# Designing a minibinder for a Mycoplasmopsis MMB_0454 family protein

The target is an MMB_0454 family protein from Mycoplasmopsis, or possibly one domain of it: MNILSLNCGLNQIVNIHENAFLNIIDSAIKKHKNIKLISVPKIIFADDQSNISIFLNVKLKSLNKNLINSIQDLQNDLEDLINSTIGIKPTNIQIACLGLV

The starting binder is an 83-residue miniprotein: SKNESERNIIRFDFGDFELPFSPGVPEEKVRKHMKKMKEILENPEKREEYIEKLRKKGYSDEEIENLLLFIKLMLEDLEERLN

Co-folded model of the target and the binder:
């Protein structure tokens, strides 16, 4: 079962299922109008349930200046959204840009 | 700093070309990729070799034109970051 387990202090454990992360990722993608998600996000849960790694495949809808910045903005927004929602930063977020839609 | 397995990574993976970008990638490795991009854009023989390789893989002329533009824009972005 793909679950993240967080120690929230005071002997409290919060379990977060994969679907919650998929919803967070969808929310972040919607804010980035030039980026299209090409496949279902891959989320790898650490064996000890302490953190996650996120793998996204995207394409750009149009070619603009600062292509790296466009993808970095999504990466940073997703990291910030996860951190603000669950209190930790993911181990990593890896985004592969596969070209133009 | 973080090790490789704990780093945020951006990768451009299109046509026979892959460019990893992350805080931990050595500048020398990025500059090596930039040199390859520049050769494709500026050297007619290297550009034609790249185009023919893509045709053999089934890319259309329109797709190839977009990939070359993608390489150009990426090189410009990397030059701004490193220079």
């Amino acid at each position: 079962m793909n679950i993240l387990s967080l120690n929230c202090g005071l002997n409290q454990i919060v379990n977060i299922h994969e679907n919650a992360f998929l919803n967070i990722i969808d929310s972040a993608i919607k804010k980035h109008k030039n980026i299209k998600l090409i496949s279902v996000p891959k989320i790898i849960f650490a064996d000890d349930q302490s953190n996650i790694s996120i793998f996204l495949n995207v394409k750009l809808k149009s070619l603009n200046k600062n292509l790296i910045n466009s993808i970095q903005d999504l990466q940073n927004d997703l990291e910030d959204l996860i951190n603000s929602t669950i209190g930790i930063k993911p181990t990593n977020i890896q985004i592969a840009c596969l070209g133009l839609v | 700093s973080k090790n490789e397995s704990e780093r945020n990574i951006i990768r451009f993976d299109f046509g026979d070309f892959e460019l990893p970008f992350s805080p931990g990638v050595p500048e020398e490795k990025v500059r090596k990729h930039m040199k390859k991009m520049k050769e494709i854009l500026e050297n007619p023989e290297k550009r034609e070799e790249y185009i023919e390789k893509l045709r053999k893989k089934g890319y259309s002329d329109e797709e190839i034109e977009n990939l070359l533009l993608f390489i150009k824009l990426m090189l410009e972005d990397l030059e701004e970051r490193l220079n």

Every structure and binding outcome here is a computed prediction, not a measurement.

1. What does E6→D do? The binder's E6 lies in a loop and rests against the target's T91. The change is predicted to be harmless but no help, so the starting design remains the current lead. The shorter aspartate makes no steady contact with the target, which suggests that touching T91 is worth little.

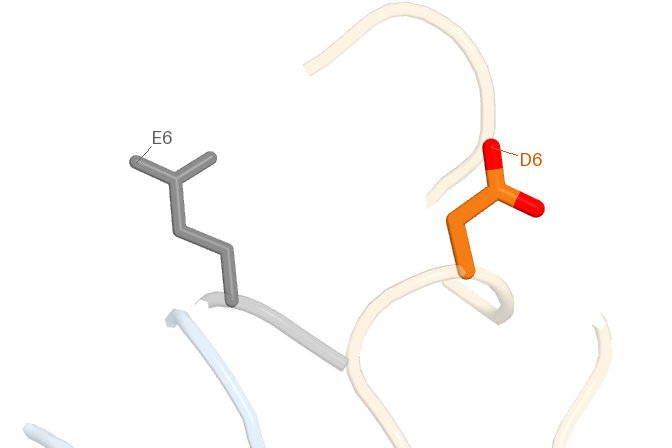
E6→D, with the old binder laid onto the new pose and no target residue near enough to draw; close-ups show old side chains in gray, new ones in orange and target residues in blue. In every panel, a dashed line is a polar contact in that particular model; only those that persist from model to model count as bonds in the text.

2. How does F12→R fare? F12, on the binder's first strand, packs against the target's I68, I71 and C97. Predicted affinity is far lower, and the change is dropped. The variant has no reliable pose to inspect, but this greasy patch probably suits an aromatic ring much better than a charged side chain.

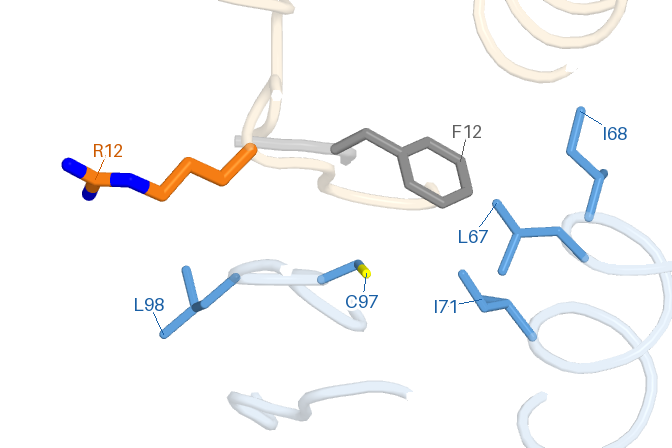
F12→R near the target's L67, I68, I71, C97 and L98.

3. What about D77→K? From the binder's third helix, D77 hydrogen-bonds to the backbone of the target's L67 and I68 and leans on I68. This is a poorer predicted binder, again without a trustworthy pose, and the aspartate stays. Those target residues begin a helix, where exposed backbone NH groups typically welcome a negative charge. Lysine presumably cannot take over that job.

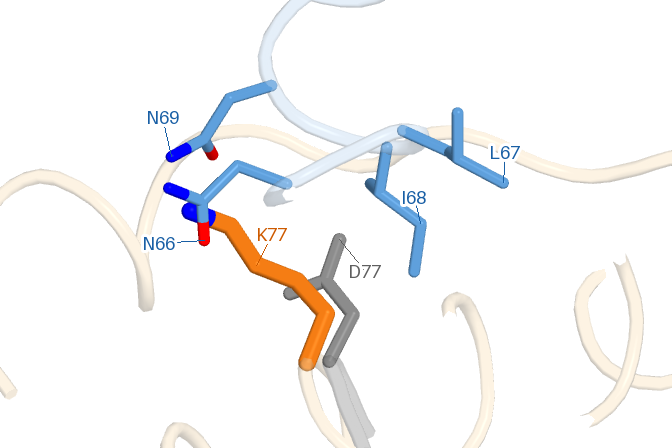
D77→K, laid onto the earlier design's pose, with the target's N66, L67, I68 and N69.

4. Does I9→H make a difference? The binder's I9 pairs backbone to backbone with the target's I93 and I95, hydrogen-bonds through its backbone to Q75, and packs against Q94. The change is predicted to be helpful and gives a new current lead. Histidine keeps all these contacts, while the binder's F12, F14 and L73 pick up the target's L67, G99 and N64, respectively. A polar ring may suit the area around Q94, though the unchanged local contacts leave the gain unexplained.

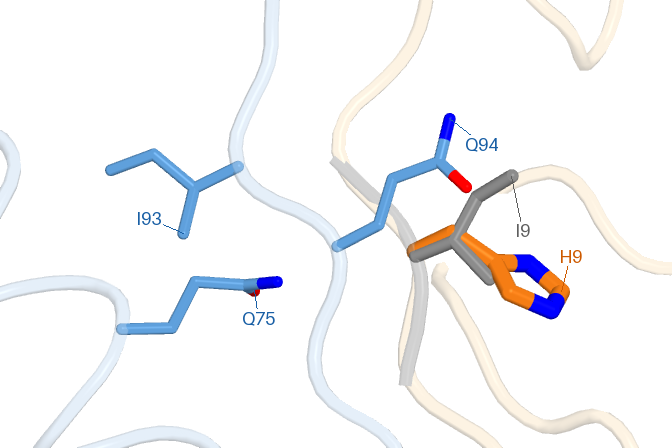
I9→H beside the target's Q75, I93 and Q94.

5. What comes of R11→I? The binder's R11 continues the strand pairing, with the target's I95 and C97, and lies against A96. Predicted affinity is far higher, and this becomes the current lead. Isoleucine holds the pairing and covers Q94 as well as A96. Elsewhere the binder's F70 gains the target's C97 and G99, while a few other contacts go. A branched, hydrophobic residue favors strand geometry and probably fits this surface more snugly than flexible arginine.

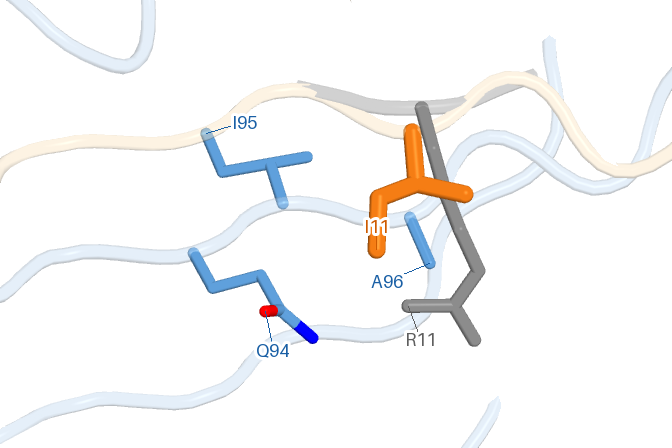
R11→I with the target's Q94, I95 and A96.

6. And N8→Q? In the current lead, the binder's N8 hydrogen-bonds to the target's E79 and to the backbone of I93, and its own backbone bonds to N92. The result is a better predicted binder, so the change is carried forward. Glutamine packs against Q75 and bonds to both N76 and E79. Next door, the binder's R7 gains a salt bridge to the target's E79, backbone pairing with I93 and contact with K89. The extra length seems to let the amide reach along the target's helix while R7 extends the strand pairing.

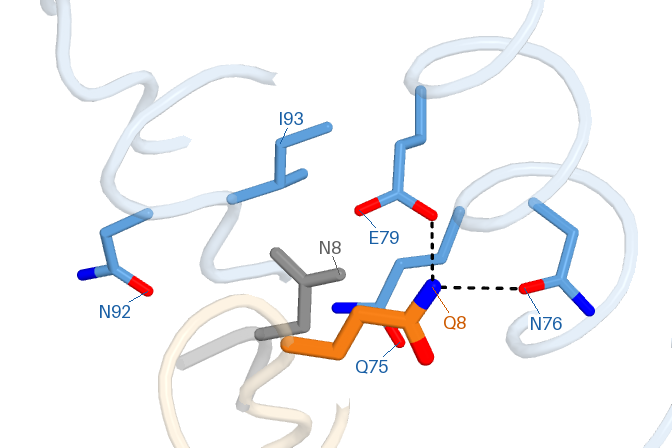
N8→Q among the target's Q75, N76, E79, N92 and I93.

7. What happens with I10→A? The binder's I10 sits against I71, Q72 and Q75 on the target's helix. Predicted affinity is about the same, and the current lead stands. Alanine only grazes the target's I71, Q75 and I95, so the bulk of isoleucine appears dispensable, however well placed it looks.

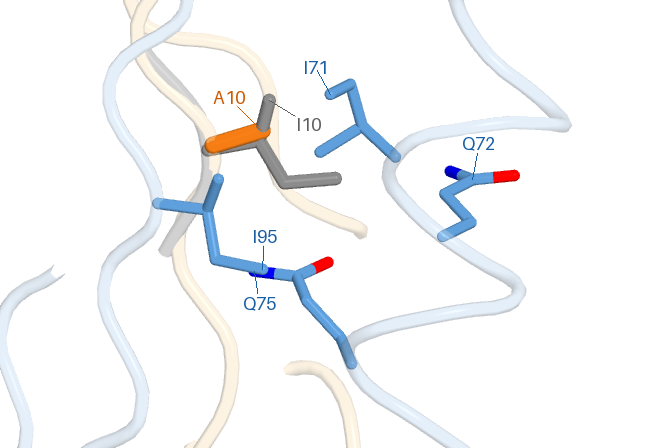
I10→A facing the target's I71, Q72, Q75 and I95.

8. How does H9→S turn out? Besides its backbone bonds, the binder's H9 now hydrogen-bonds to the target's N92 and packs against Q94. The change is predicted to be very harmful and is discarded. Serine keeps the backbone bonds and hydrogen-bonds to Q94, but the packing and the N92 bond disappear, as does the salt bridge from the binder's R7. With histidine ahead of both isoleucine and serine, this position seems to reward size and polarity together.

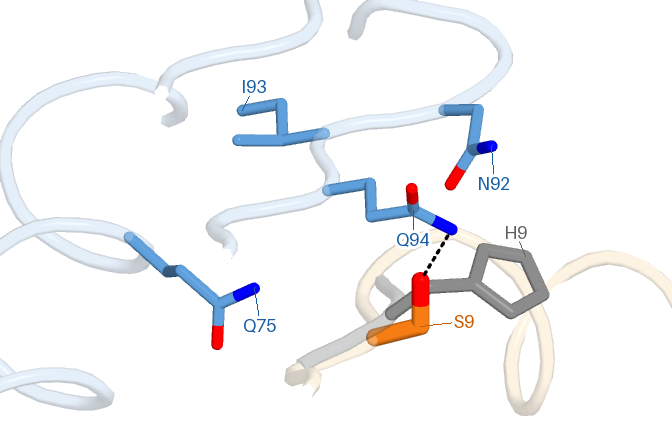
H9→S with the target's Q75, N92, I93 and Q94.

9. What is the effect of D13→I? The binder's D13 pairs with the backbone of the target's C97 and touches L98. The variant is a much poorer predicted binder and is set aside. Isoleucine keeps both contacts, so they do not explain the drop. Elsewhere the binder's R7, I11 and L69 lose the target's E79, Q94 and L100, respectively, hinting at a shift along the interface.

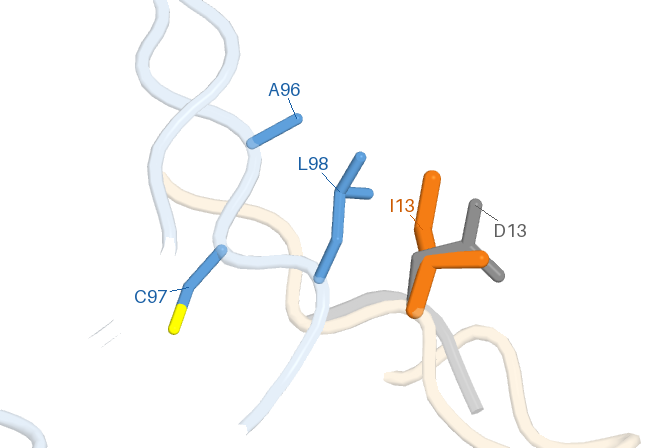
D13→I beside the target's A96, C97 and L98.

10. What about D13→K? This replaces the same binder aspartate, next to the target's C97 and L98, with the opposite charge. Predicted affinity hardly moves, and D13 stays. Lysine keeps the pairing and lies against A96 and L98. Since either charge works and isoleucine does not, the position may simply prefer a polar side chain that can face water.

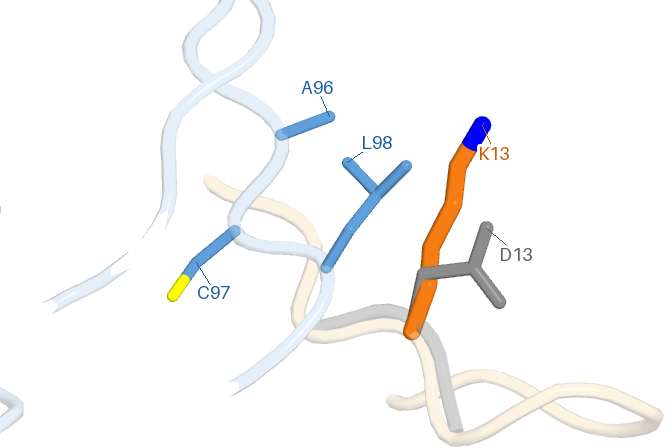
D13→K beside the target's A96, C97 and L98.

11. What does I11→R do? The binder's I11 covers the target's Q94 and A96 while pairing with I95 and C97. Predicted affinity falls sharply, so isoleucine is kept. Arginine preserves the pairing and the A96 contact but gives up Q94, and the binder's R7 loses the target's E79 and K89. This mirrors step 5 and supports the idea that compact hydrophobic packing matters here.

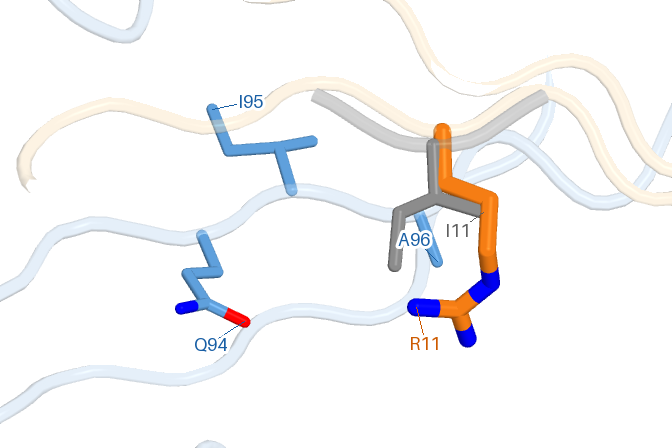
I11→R with the target's Q94, I95 and A96.

12. Does L69→F change anything? L69, on the binder's third helix, touches the target's L100. The change is predicted to be harmless, with no real gain, and the current lead holds. Phenylalanine reaches both L63 and L100 of the target. Either hydrophobic side chain seems adequate near these loop leucines.

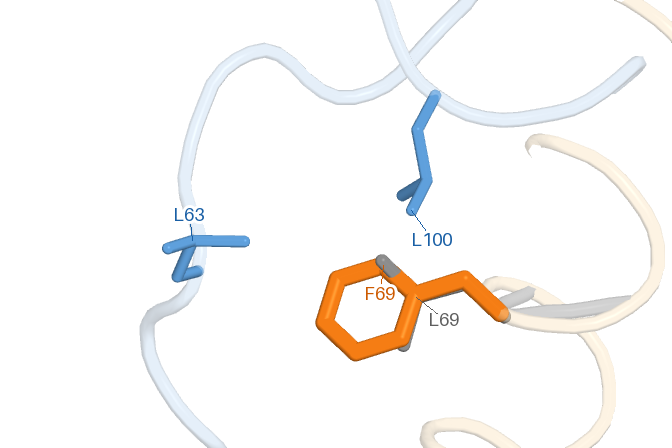
L69→F near the target's L63 and L100.

13. How does L78→Y fare? The binder's L78 is one of several residues gathered around the target's I68. This is a far poorer predicted binder, and leucine remains. Tyrosine only brushes I68, and the binder's Q8 loses its bond to the target's N76. The larger ring and its hydroxyl probably fit badly in the space that leucine fills.

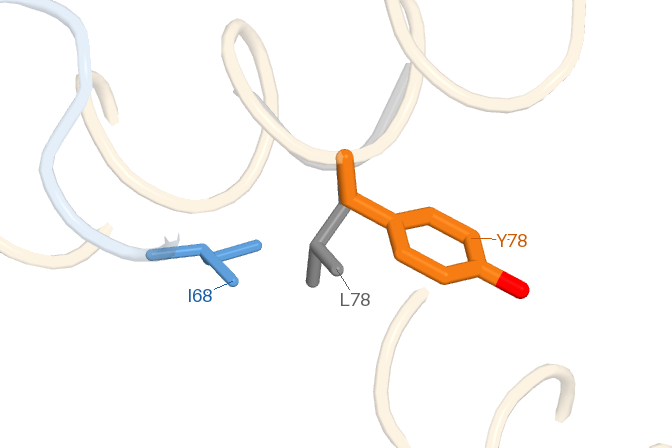
L78→Y next to the target's I68.

14. What comes of L69→H? This returns to the binder leucine that rests on the target's L100. Predicted affinity is much lower, and the change is not kept. Histidine touches the target's L63 but lets go of L100. Leucine and phenylalanine both hold L100, so the likely problem is a polar ring in a hydrophobic spot.

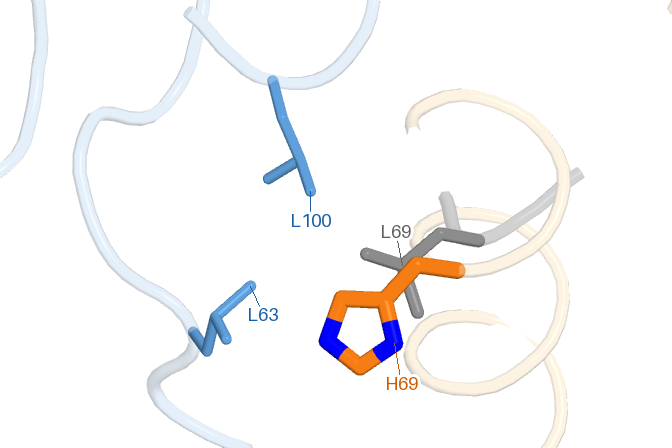
L69→H near the target's L63 and L100.

15. And K2→E? K2, in the binder's opening loop, only skims the target's T91. Reversing its charge is predicted to be neutral, leaving the current lead in place. Glutamate finds no lasting contact, so this position probably lies outside the working interface.

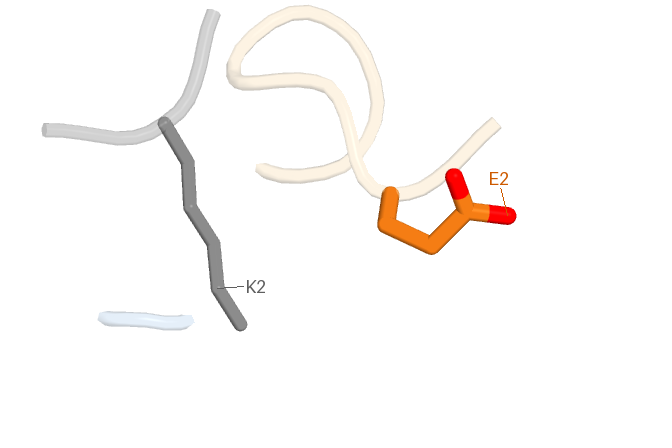
K2→E, with the old binder laid onto the new pose and no target residue near enough to draw.

16. What happens with E6→Q? In the current lead, the binder's E6 makes only glancing contact with the target's T91 and N92. The variant is an equally good predicted binder, and E6 is retained. Glutamine touches the same residues just as lightly. As in step 1, little seems to depend on this side chain.

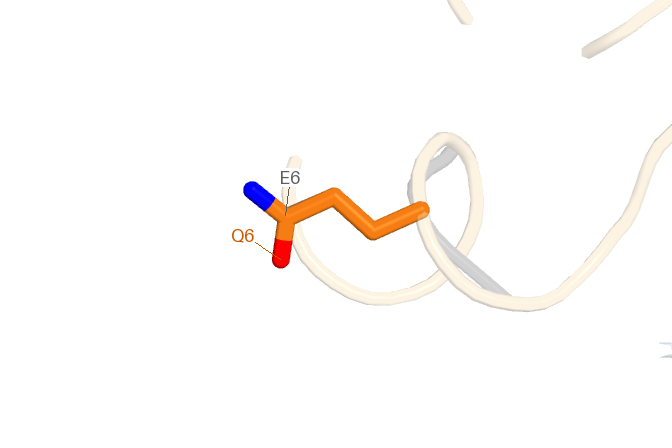
E6→Q, with no target residue near enough to draw.

17. What does F21→E do? F21, on the binder's second strand, packs against the target's I68. The change is predicted to be very harmful and is rejected. Glutamate has no steady contact with the target, and the binder adopts a different pose. A charge here probably breaks up the hydrophobic cluster around I68, and may also disturb the binder's own core.

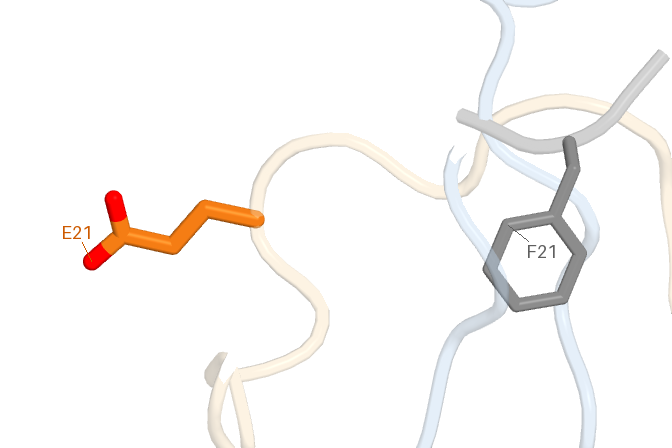
F21→E, with the old binder laid onto the new pose and no target residue near enough to draw.

The best design overall is the one from step 6, combining N8→Q, I9→H and R11→I. Its modelled interface is confident, and its predicted affinity is far above that of the start: SKNESERQHIIFDFGDFELPFSPGVPEEKVRKHMKKMKEILENPEKREEYIEKLRKKGYSDEEIENLLLFIKLMLEDLEERLN

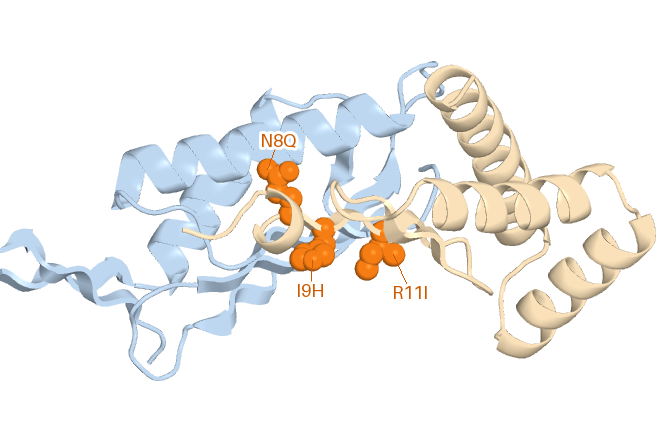
The final complex, with the target in pale blue, the binder in pale orange and the side chains that differ from the start as orange spheres.

For this target, the predictions favor a binder strand that pairs with the target's I93, I95 and C97. Along it, they favor glutamine at binder position 8 to reach the target's N76 and E79, histidine at 9 beside N92 and Q94, and a branched hydrophobic residue at 11 over Q94 and A96. Position 13 accepts either charge.

They also favor a hydrophobic cluster around the target's I68, supplied by the binder's F12, F21 and L78, with D77 bonding to the nearby target backbone. Binder position 69 does well with leucine or phenylalanine against the target's L100. Positions 2, 6 and 10 tolerate the changes tried.

The changes to avoid, by these predictions, are arginine at binder position 11 or 12, serine at 9, isoleucine at 13, glutamate at 21, histidine at 69, lysine at 77 and tyrosine at 78.